The target is a DUF7718 domain-containing protein.

Target sequence: MSATEYVVPLGENARKRHYHESEKGKITAFVVQLEVFVNDQWREVIRYDSAHGFAHMDRYYLDGRKVKKDLNLDLSEALTLADEDIKENWKAYQRVFLEGR

Starting nanobody, numbered sequentially along the chain: EVQLVESGGGLVQPGGSLRLSCAASGFNFMISYMSWVRQAPGKGLEWVADIISIFGYTYYVDSVKGRFTISRDNAKKSLYLQMNSLRAEDTAVYYCARFGDTDEDEGGSLHRGQGTLVTVSS

Predicted structure:
């Protein structure tokens, strides 16, 4: 079992958190999420993870609500897509979150 | 170079329908968070609808819920807005938009096209 965790600054008030585990070259678990700094704290905005053995995405709202969508992807595909989605779209996600949308 | 070209606007009577299209190029359209925004005469920009990439999440401003539908065709790199039951208050220039490029932008900028005018009048 191998585990990797790191945080990538995206902007002054935004960062990506990345965690994954692998075994024999296969992804067995992951968490990739966008966090934004607001009101003196880091808040979750978009989270991809592998809870219950399959990939899903959580979208968080400023008021504390969240919605979940199951992904029809294997864990390796989902991990790659999660990293790319946050890299490409973090500014949009940040703006939408801060505006309460 | 990022390009967004809106089309499909026009003059329509109240209660009518229009379908707006946006041709996109110069970026990874498949994973991009895309929006329609509008600007009524003398007003600021208003976010109308959002679509998150391949995951299918959508958002609509309350005034258009149930009347407008955002959609995308990744093979054609096109974004659409189906507008039904149009009202005079929907009169505006409509823009297809994406949030700015991460490499050179600070504070967030909005990439949008030249817009397409929708006029709802009897």
């Amino acid at each position: 079992m191998s585990a990797t965790e790191y945080v990538v600054p995206l902007g002054e008030n935004a960062r990506k958190r990345h965690y994954h585990e692998s075994e024999k070259g296969k992804i067995t678990a992951f968490v990739v999420q966008l966090e934004v700094f607001v009101n003196d704290q880091w808040r979750e905005v978009i989270r991809y993870d592998s809870a219950h053995g399959f990939a899903h995405m959580d979208r968080y709202y400023l008021d504390g609500r969240k919605v979940k969508k199951d992904l029809n992807l294997d864990l390796s595909e989902a991990l790659t897509l999660a990293d790319e989605d946050i890299k490409e779209n973090w500014k949009a996600y940040q703006r939408v979150f801060l505006e309460g949308r | 170079e990022v390009q967004l070209v809106e089309s499909g606007g026009g003059l329509v009577q109240p209660g009518g329908s229009l379908r707006l299209s946006c041709a996109a190029s110069g970026f990874n359209f498949m994973i991009s968070y895309m929006s329609w925004v509008r600007q009524a005469p003398g007003k600021g920009l208003e976010w109308v609808a959002d679509i998150i990439s391949i995951f299918g999440y959508t958002y609509y401003v309350d005034s258009v819920k149930g009347r407008f539908t955002i959609s995308r065709d990744n093979a054609k790199k096109s974004l659409y807005l189906q507008m039904n039951s149009l009202r005079a208050e929907d009169t505006a220039v409509y823009y297809c938009a994406r949030f700015g490029d991460t490499d050179e932008d600070e504070g967030g900028s909005l990439h949008r096209g030249q817009g397409t005018l929708v006029t709802v009048s009897s």

All structures here are predictions, and every binding outcome is computed from them rather than measured.

Q: In the starting design, the first reference, Phe55 lies against the target's Tyr48, Met57, Lys69, Leu71 and Leu81, Tyr57 meets its Met57 and Lys69, and Gly100 and Thr102 graze its Lys91. What does Phe55→Thr/Tyr57→Glu/Gly100→Thr/Thr102→Asp do?

A: The modelled interaction gets weaker, and the reference stays. No reliable pose emerges, but removing both aromatic rings from CDR2 plausibly costs packing that nothing replaces.

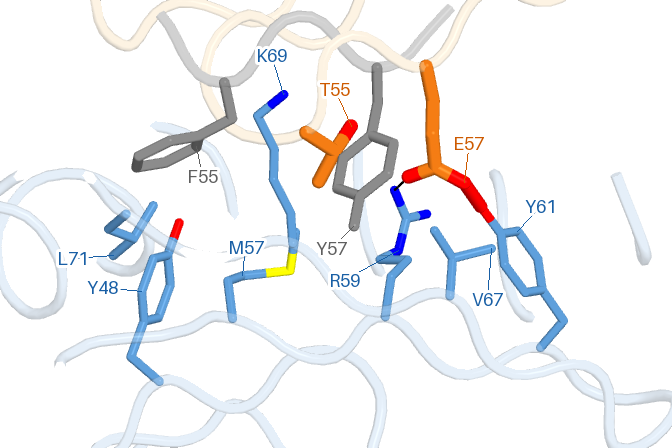
Phe55→Thr/Tyr57→Glu, with old side chains gray, new ones orange and target residues, including Tyr48, Met57 and Lys69, blue. Here and below, any dashes link polar atoms that lie close in one sampled model; the text follows the consensus of the predictions, so the two can differ.

Q: Binder Ile52 touches target Tyr93, binder Tyr59 touches target Arg101, and binder Phe99 covers target Lys91, Ala92 and Arg95. How does Ile52→Asp/Tyr59→Gln/Phe99→Asp/Gly100→Glu fare?

A: It is far inferior by the score. Its placement is uncertain, though burying carboxylates where hydrophobic side chains sat is probably costly.

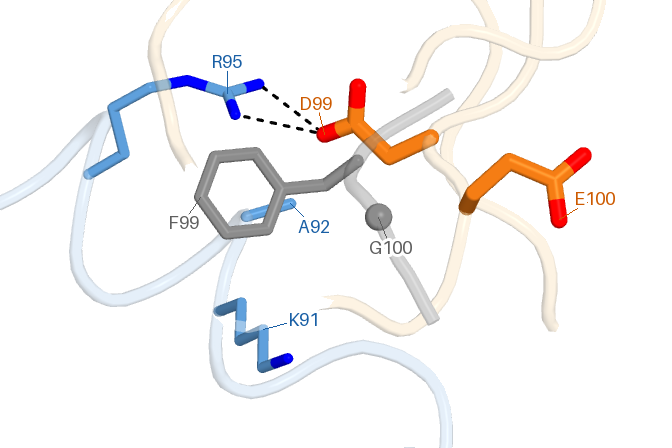
Phe99→Asp/Gly100→Glu beside target Lys91, Ala92 and Arg95.

Q: What about Ile52→Phe/Glu106→Leu, changing the residue on target Tyr93 and a CDR3 residue with no steady partner?

A: The predicted effect is negative. Without a dependable pose, contacts cannot explain it, and neither substitution can be blamed alone.

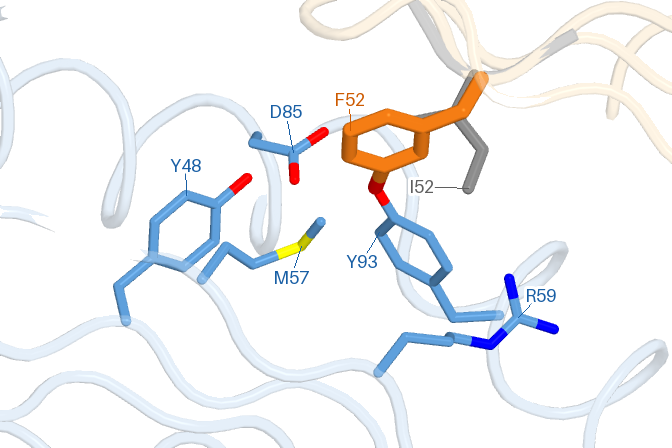
Ile52→Phe near target Met57, Arg59 and Tyr93.

Q: Binder Asp50 forms a salt bridge with target Arg101, while binder Phe99 rests on the helix around target Ala92. What follows from Asp50→Phe/Phe99→Val?

A: The modelled interaction gets much weaker. The new contacts are unresolved, but giving up a charge pair while shrinking a packing residue may be responsible.

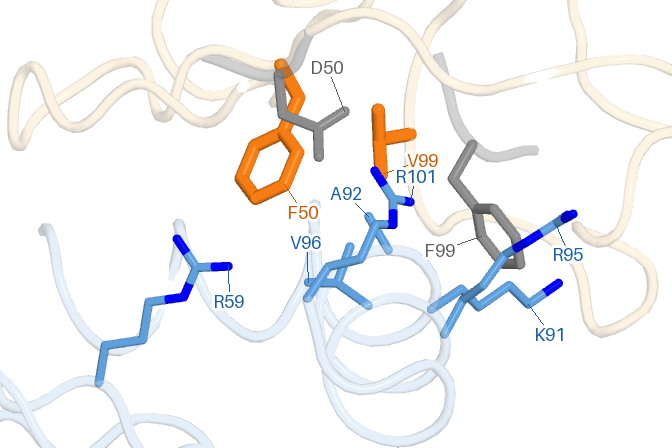
Asp50→Phe/Phe99→Val laid onto the reference pose, with target Ala92, Arg95 and Arg101.

Q: Binder Ile54 touches target Leu81, and binder Tyr57 hydrogen-bonds to the backbone of target Lys69. How does Ile54→Leu/Tyr57→Glu/Thr102→Glu/Glu106→Leu compare?

A: It is inferior by the score and has no clear pose. Lost tyrosine contacts may go uncompensated in this combination.

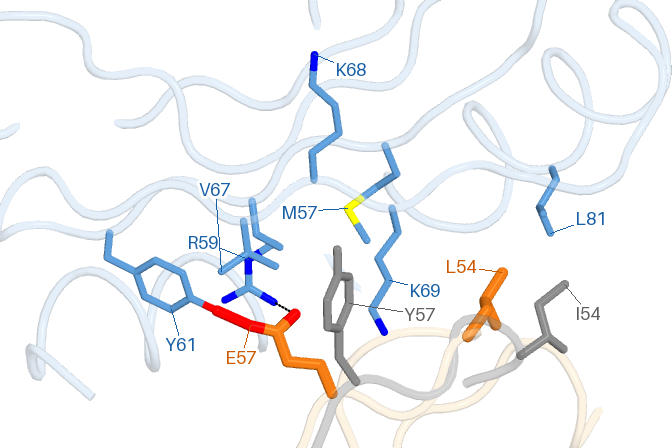
Ile54→Leu/Tyr57→Glu with target Met57, Lys69 and Leu81.

Q: Asp50→Met/Ile52→His/Phe55→Leu/Thr102→Glu alters the binder's contacts with target Arg101, Tyr93, the Met57 patch and, marginally, Lys91. What happens?

A: The set is predicted to be very damaging. No trustworthy geometry results, although losing the salt bridge along with hydrophobic bulk is a plausible cause.

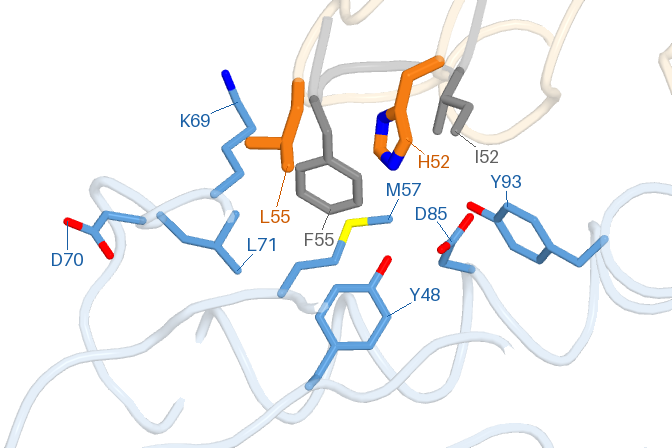
Ile52→His/Phe55→Leu overlaid on the reference pose, near target Tyr48, Met57 and Tyr93.

Q: Tyr33 in CDR1 nestles against target Asn89, Ala92 and Tyr93, the last also touched by binder Ile52. What does Tyr33→Arg/Ile52→Val bring?

A: The predicted effect is strongly negative. The binder cannot be placed with confidence; arginine may be a poor match for this uncharged patch.

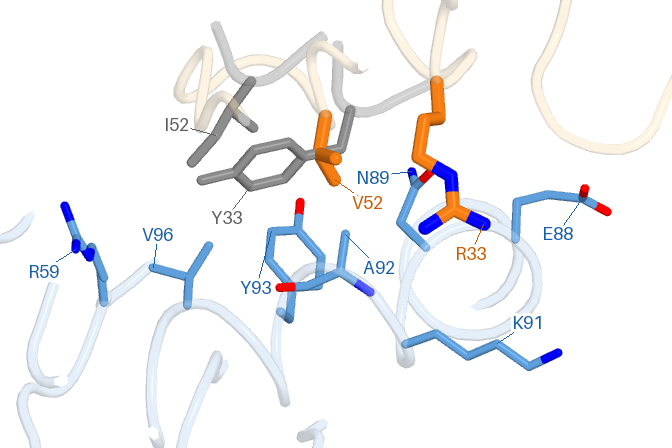
Tyr33→Arg/Ile52→Val beside target Asn89, Ala92 and Tyr93.

Q: And Tyr33→Arg/Ile52→Leu/Phe55→Trp/Tyr57→Arg, which changes those same positions plus the rings lying on target Met57 and Lys69?

A: This is far inferior by the score, with no settled pose. Sharing Arg33 with the previous round casts suspicion on that substitution without isolating it.

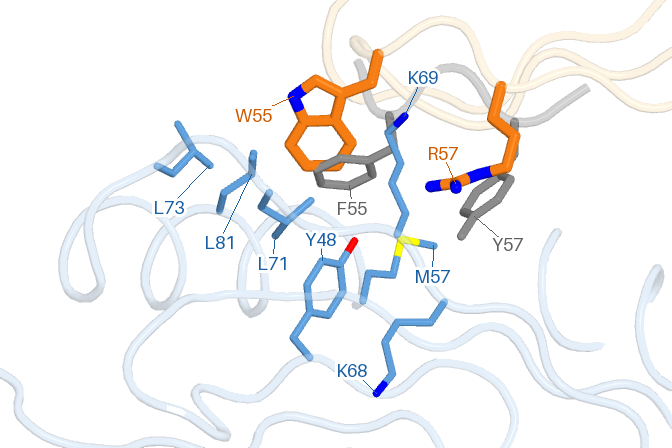
Phe55→Trp/Tyr57→Arg laid onto the reference pose, with target Tyr48, Met57 and Lys69.

Q: Binder Ser32 hydrogen-bonds to target Glu88. What if it changes along with residues lying on target Tyr93, Met57 and Ala92, in Ser32→Ala/Ile52→Met/Tyr57→Glu/Phe99→Val?

A: The modelled interaction gets weaker, so the starting design remains the reference. The pose is doubtful, but the missing serine hydroxyl and aromatic surfaces could each contribute.

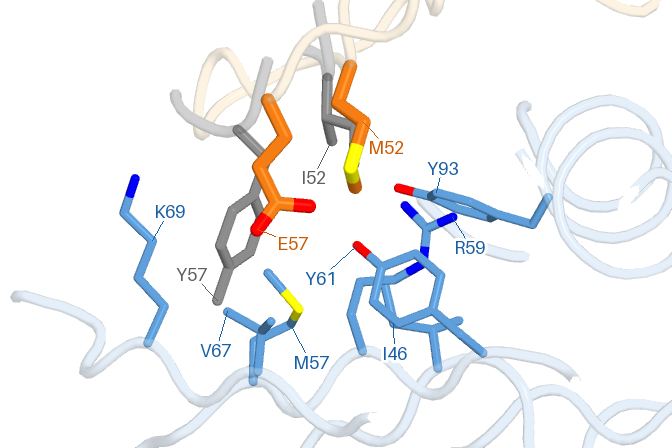
Ile52→Met/Tyr57→Glu near target Met57, Arg59 and Tyr93.

Q: Tyr33→Leu/Phe55→Val/Tyr57→Asp/Gly100→Arg replaces the rings on the target's Asn89 and Met57 patches and the glycine grazing its Lys91. What is the result?

A: It is predicted to be advantageous and becomes the reference. The binder shifts, with Asp57 forming a salt bridge to target Arg59 and Arg100 another to target Glu88. Binder Val55 meets target Met57 and Tyr93, and binder Asn28 hydrogen-bonds to target Glu84. Meanwhile Leu33 only brushes the target, and binder Phe99 loses its packing. Complementary charges probably outweigh the lost aromatic contacts in this arrangement.

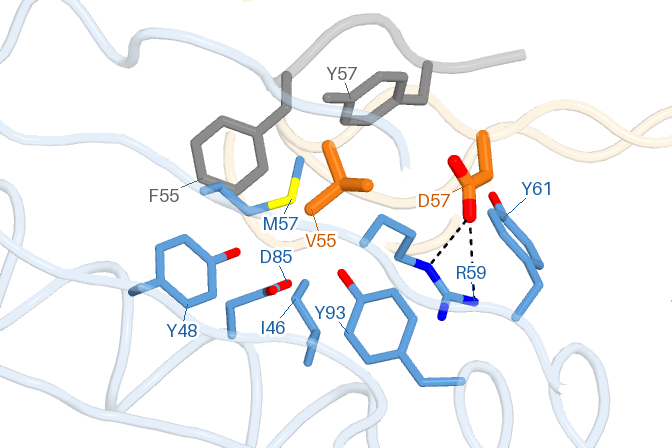
Phe55→Val/Tyr57→Asp with target Met57, Arg59 and Tyr93.

Q: With binder Leu33 skimming target Asn89 and Ala92, and binder Asp57 paired with target Arg59, what does Leu33→Tyr/Asp57→Glu do?

A: The modelled interaction gets stronger, and both substitutions carry forward. The restored Tyr33 rests on target Ala92 and hydrogen-bonds to target Arg95. Glu57 keeps the salt bridge and adds packing and a hydrogen bond with target Tyr61, presumably through its longer reach. Glu57 also appeared in earlier inferior variants, so its value may depend on the shifted pose.

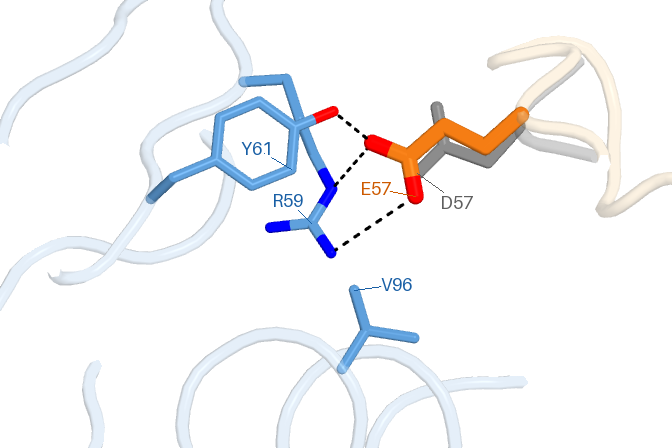
Asp57→Glu beside target Arg59, Tyr61 and Val96.

Q: Binder Ile52 still touches target Tyr93, and binder Asp101 forms a salt bridge with target Lys91, while Ser32 and Ser109 have no steady target partner. How does Ser32→Ala/Ile52→Phe/Asp101→Ser/Ser109→Tyr fare?

A: Superior by the score, it becomes the reference. Phe52 spreads across target Ala92, Tyr93 and Val96, and Ser101 hydrogen-bonds to the target backbone at Glu88, Trp90 and Lys91. Binder Asp50 gains a salt bridge with target Arg95, while Ala32 and Tyr109 make no lasting contact. Broader packing and a snug serine likely repay the lost charge pair. Phe52 was part of an inferior variant of the starting design, so context seems to matter again.

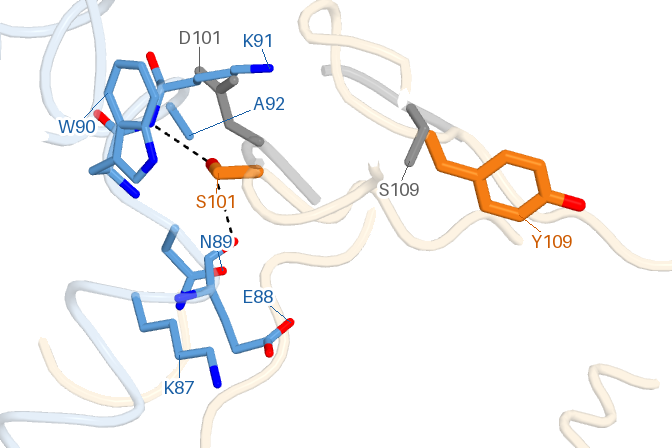
Asp101→Ser/Ser109→Tyr, with the old binder laid onto the new pose, and target Glu88, Trp90 and Lys91.

Q: Binder Ile31 lies against target Leu81, Glu84 and Glu88. What comes of Ile31→Asn/Phe52→Val/Arg100→Asn/Gly108→Ile, which also replaces the ring on target Tyr93, the arginine paired with target Glu88 and a glycine grazing target Lys91?

A: The predicted effect is strongly negative, and the set is dropped. The pose moves, Asn31 loses the isoleucine's packing, Val52 reaches only target Tyr93, and Asn100 forms no salt bridge. Ile108 now touches target Arg95, apparently too little compensation.

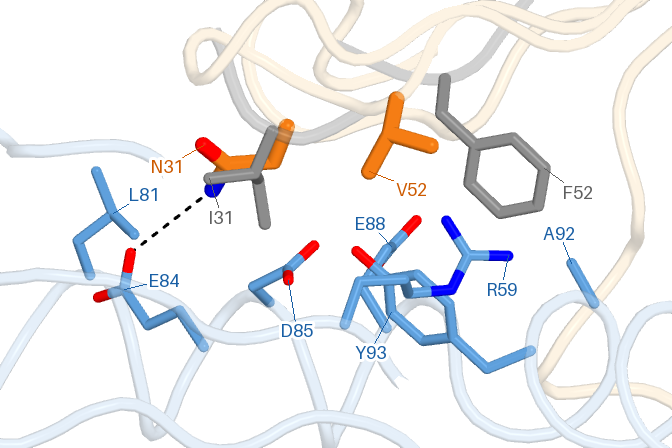
Ile31→Asn/Phe52→Val with target Leu81, Glu88 and Tyr93.

Q: Binder Ile54 contacts target Tyr48, Leu81 and Lys69, and binder Val55 contacts target Met57 and Tyr93. In CDR3, Gly107 brushes target Lys91 and Leu110 has no steady partner. What about Ile54→Val/Val55→Thr/Gly107→Asp/Leu110→Gly?

A: The modelled interaction gets stronger, making this the reference. Val54 and Thr55 keep the old contacts and add target Asp85 and Arg59, respectively, while Asp107 and Gly110 hold no steady contact. Compact branched side chains may suit this partly polar surface, though such modest contact changes do not settle the cause.

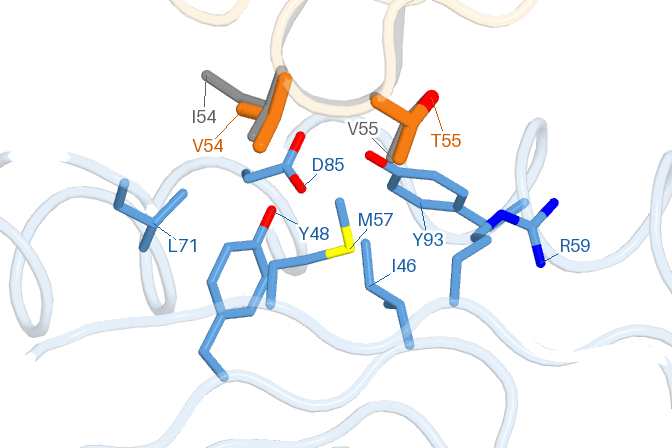
Ile54→Val/Val55→Thr near target Tyr48, Met57, Arg59 and Asp85.

Q: Phe52→Met/Val54→Leu/Arg100→Thr/Thr102→Glu changes residues touching target Tyr93, Tyr48, Glu88 and Lys87, respectively. How does it compare?

A: It is far inferior by the score and is not kept. Met52 loses target Ala92, Leu54 keeps the same partners, and Thr100 offers target Glu88 a hydrogen bond in place of a salt bridge. Glu102 pairs with target Lys87 but also sits near target Glu88, so poorer charge matching there is a likely contributor.

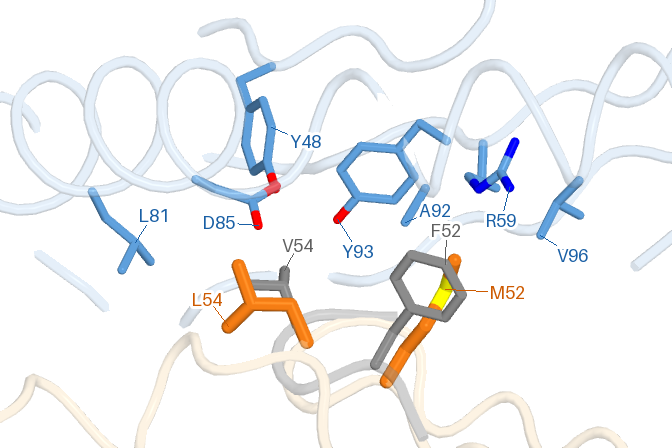
Phe52→Met/Val54→Leu with target Tyr48, Ala92, Tyr93 and Val96.

Q: Binder Ile31 and Tyr33 engage the target's helices, including Glu88 and Arg95, while binder Thr55 and Glu57 both meet target Arg59. What does Ile31→Phe/Tyr33→Leu/Thr55→Asp/Glu57→Asn do?

A: It is predicted to be very damaging, and the reference stands. Phe31 loses target Glu88 and Asn89, and Leu33 cannot hydrogen-bond to target Arg95. Asp55 takes over the salt bridge to target Arg59 but leaves target Tyr93, while Asn57 retains only the bond to target Tyr61. These losses probably add up.

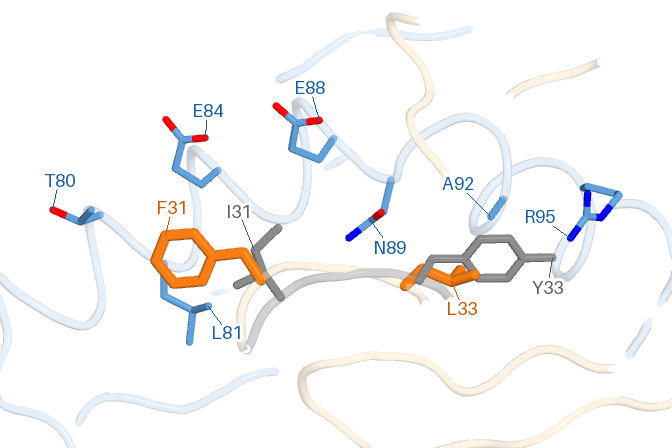
Ile31→Phe/Tyr33→Leu beside target Leu81, Glu84, Asn89 and Arg95.

Q: Binder Ser101 is tucked against the target backbone from Glu88 to Lys91, and binder Thr102 touches target Lys87. What follows from Ser101→Trp/Thr102→Asn?

A: The modelled interaction gets much weaker, so neither is retained. Trp101 merely leans on target Lys91, and Asn102 has no steady partner. The bulky ring probably cannot fit where serine made its hydrogen bonds.

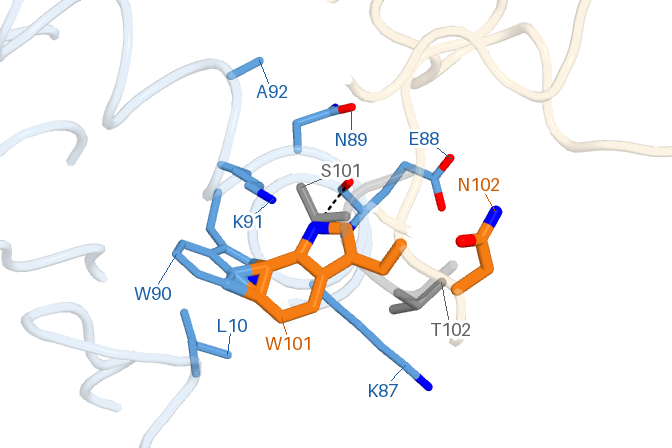
Ser101→Trp/Thr102→Asn with target Lys87, Glu88, Trp90 and Lys91.

Q: Binder Phe52 covers target Ala92, Tyr93 and Val96, and binder Val54 meets target Tyr48, Leu81 and Asp85, while neighbouring Gly56 and Thr58 lack steady contacts. How does Phe52→Asn/Val54→Glu/Gly56→Asp/Thr58→Lys fare?

A: The predicted effect is strongly negative. Asn52 only skims target Arg59 and Tyr93, Glu54 trades its packing for a salt bridge with target Lys69, and Asp56 and Lys58 stay unengaged. The new charge pair seemingly cannot replace the hydrophobic contact.

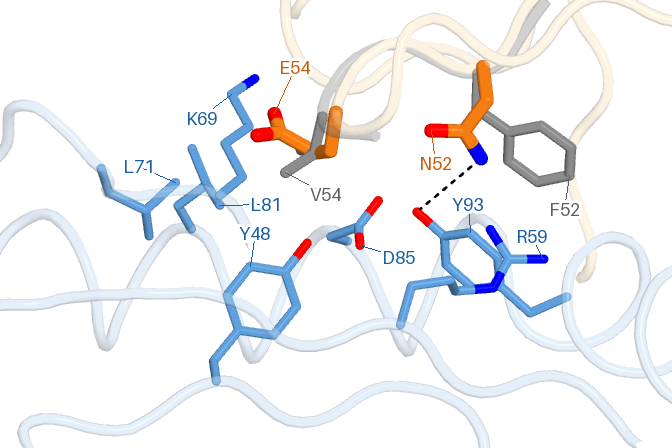
Phe52→Asn/Val54→Glu near target Tyr48, Lys69 and Tyr93.

The best design comes from the Ile54→Val/Val55→Thr/Gly107→Asp/Leu110→Gly round. It is far superior to the start by the score, and its interface is confidently predicted.

Final sequence: EVQLVESGGGLVQPGGSLRLSCAASGFNFMIAYMSWVRQAPGKGLEWVADIFSVTGETYYVDSVKGRFTISRDNAKKSLYLQMNSLRAEDTAVYYCARFRSTDEDEDGYGHRGQGTLVTVSS

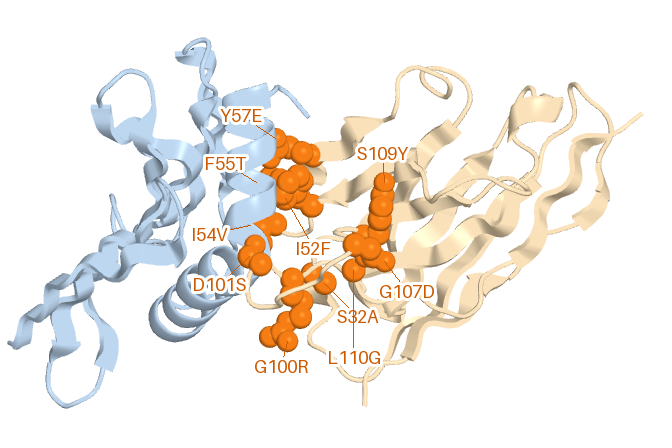
The final complex, with the target pale blue, the binder pale orange and side chains that differ from the start as orange spheres.

Against this target, the predictions favor hydrophobic packing bordered by matched charges. The binder's packing comes from Ile31 on target Leu81, Glu84 and Glu88, an aromatic Phe52 on target Ala92, Tyr93 and Val96, and compact Val54 and Thr55 by target Tyr48 and Met57. For charges, they favor binder Glu57 facing target Arg59 and Tyr61, binder Asp50 facing target Arg95, and binder Arg98 and Arg100 around target Glu88. Hydroxyls complete the fit, with binder Tyr33 reaching target Arg95 and the small Ser101 bonding to the target's helical backbone.

The predictions disfavor combinations with small or polar residues at binder position 52, arginine at 33, asparagine or phenylalanine at 31, bulk at 101, an acid at 102 or the loss of Arg100. Every round changes several residues, so these preferences are inferences, and they may hold only in the pose where they appear.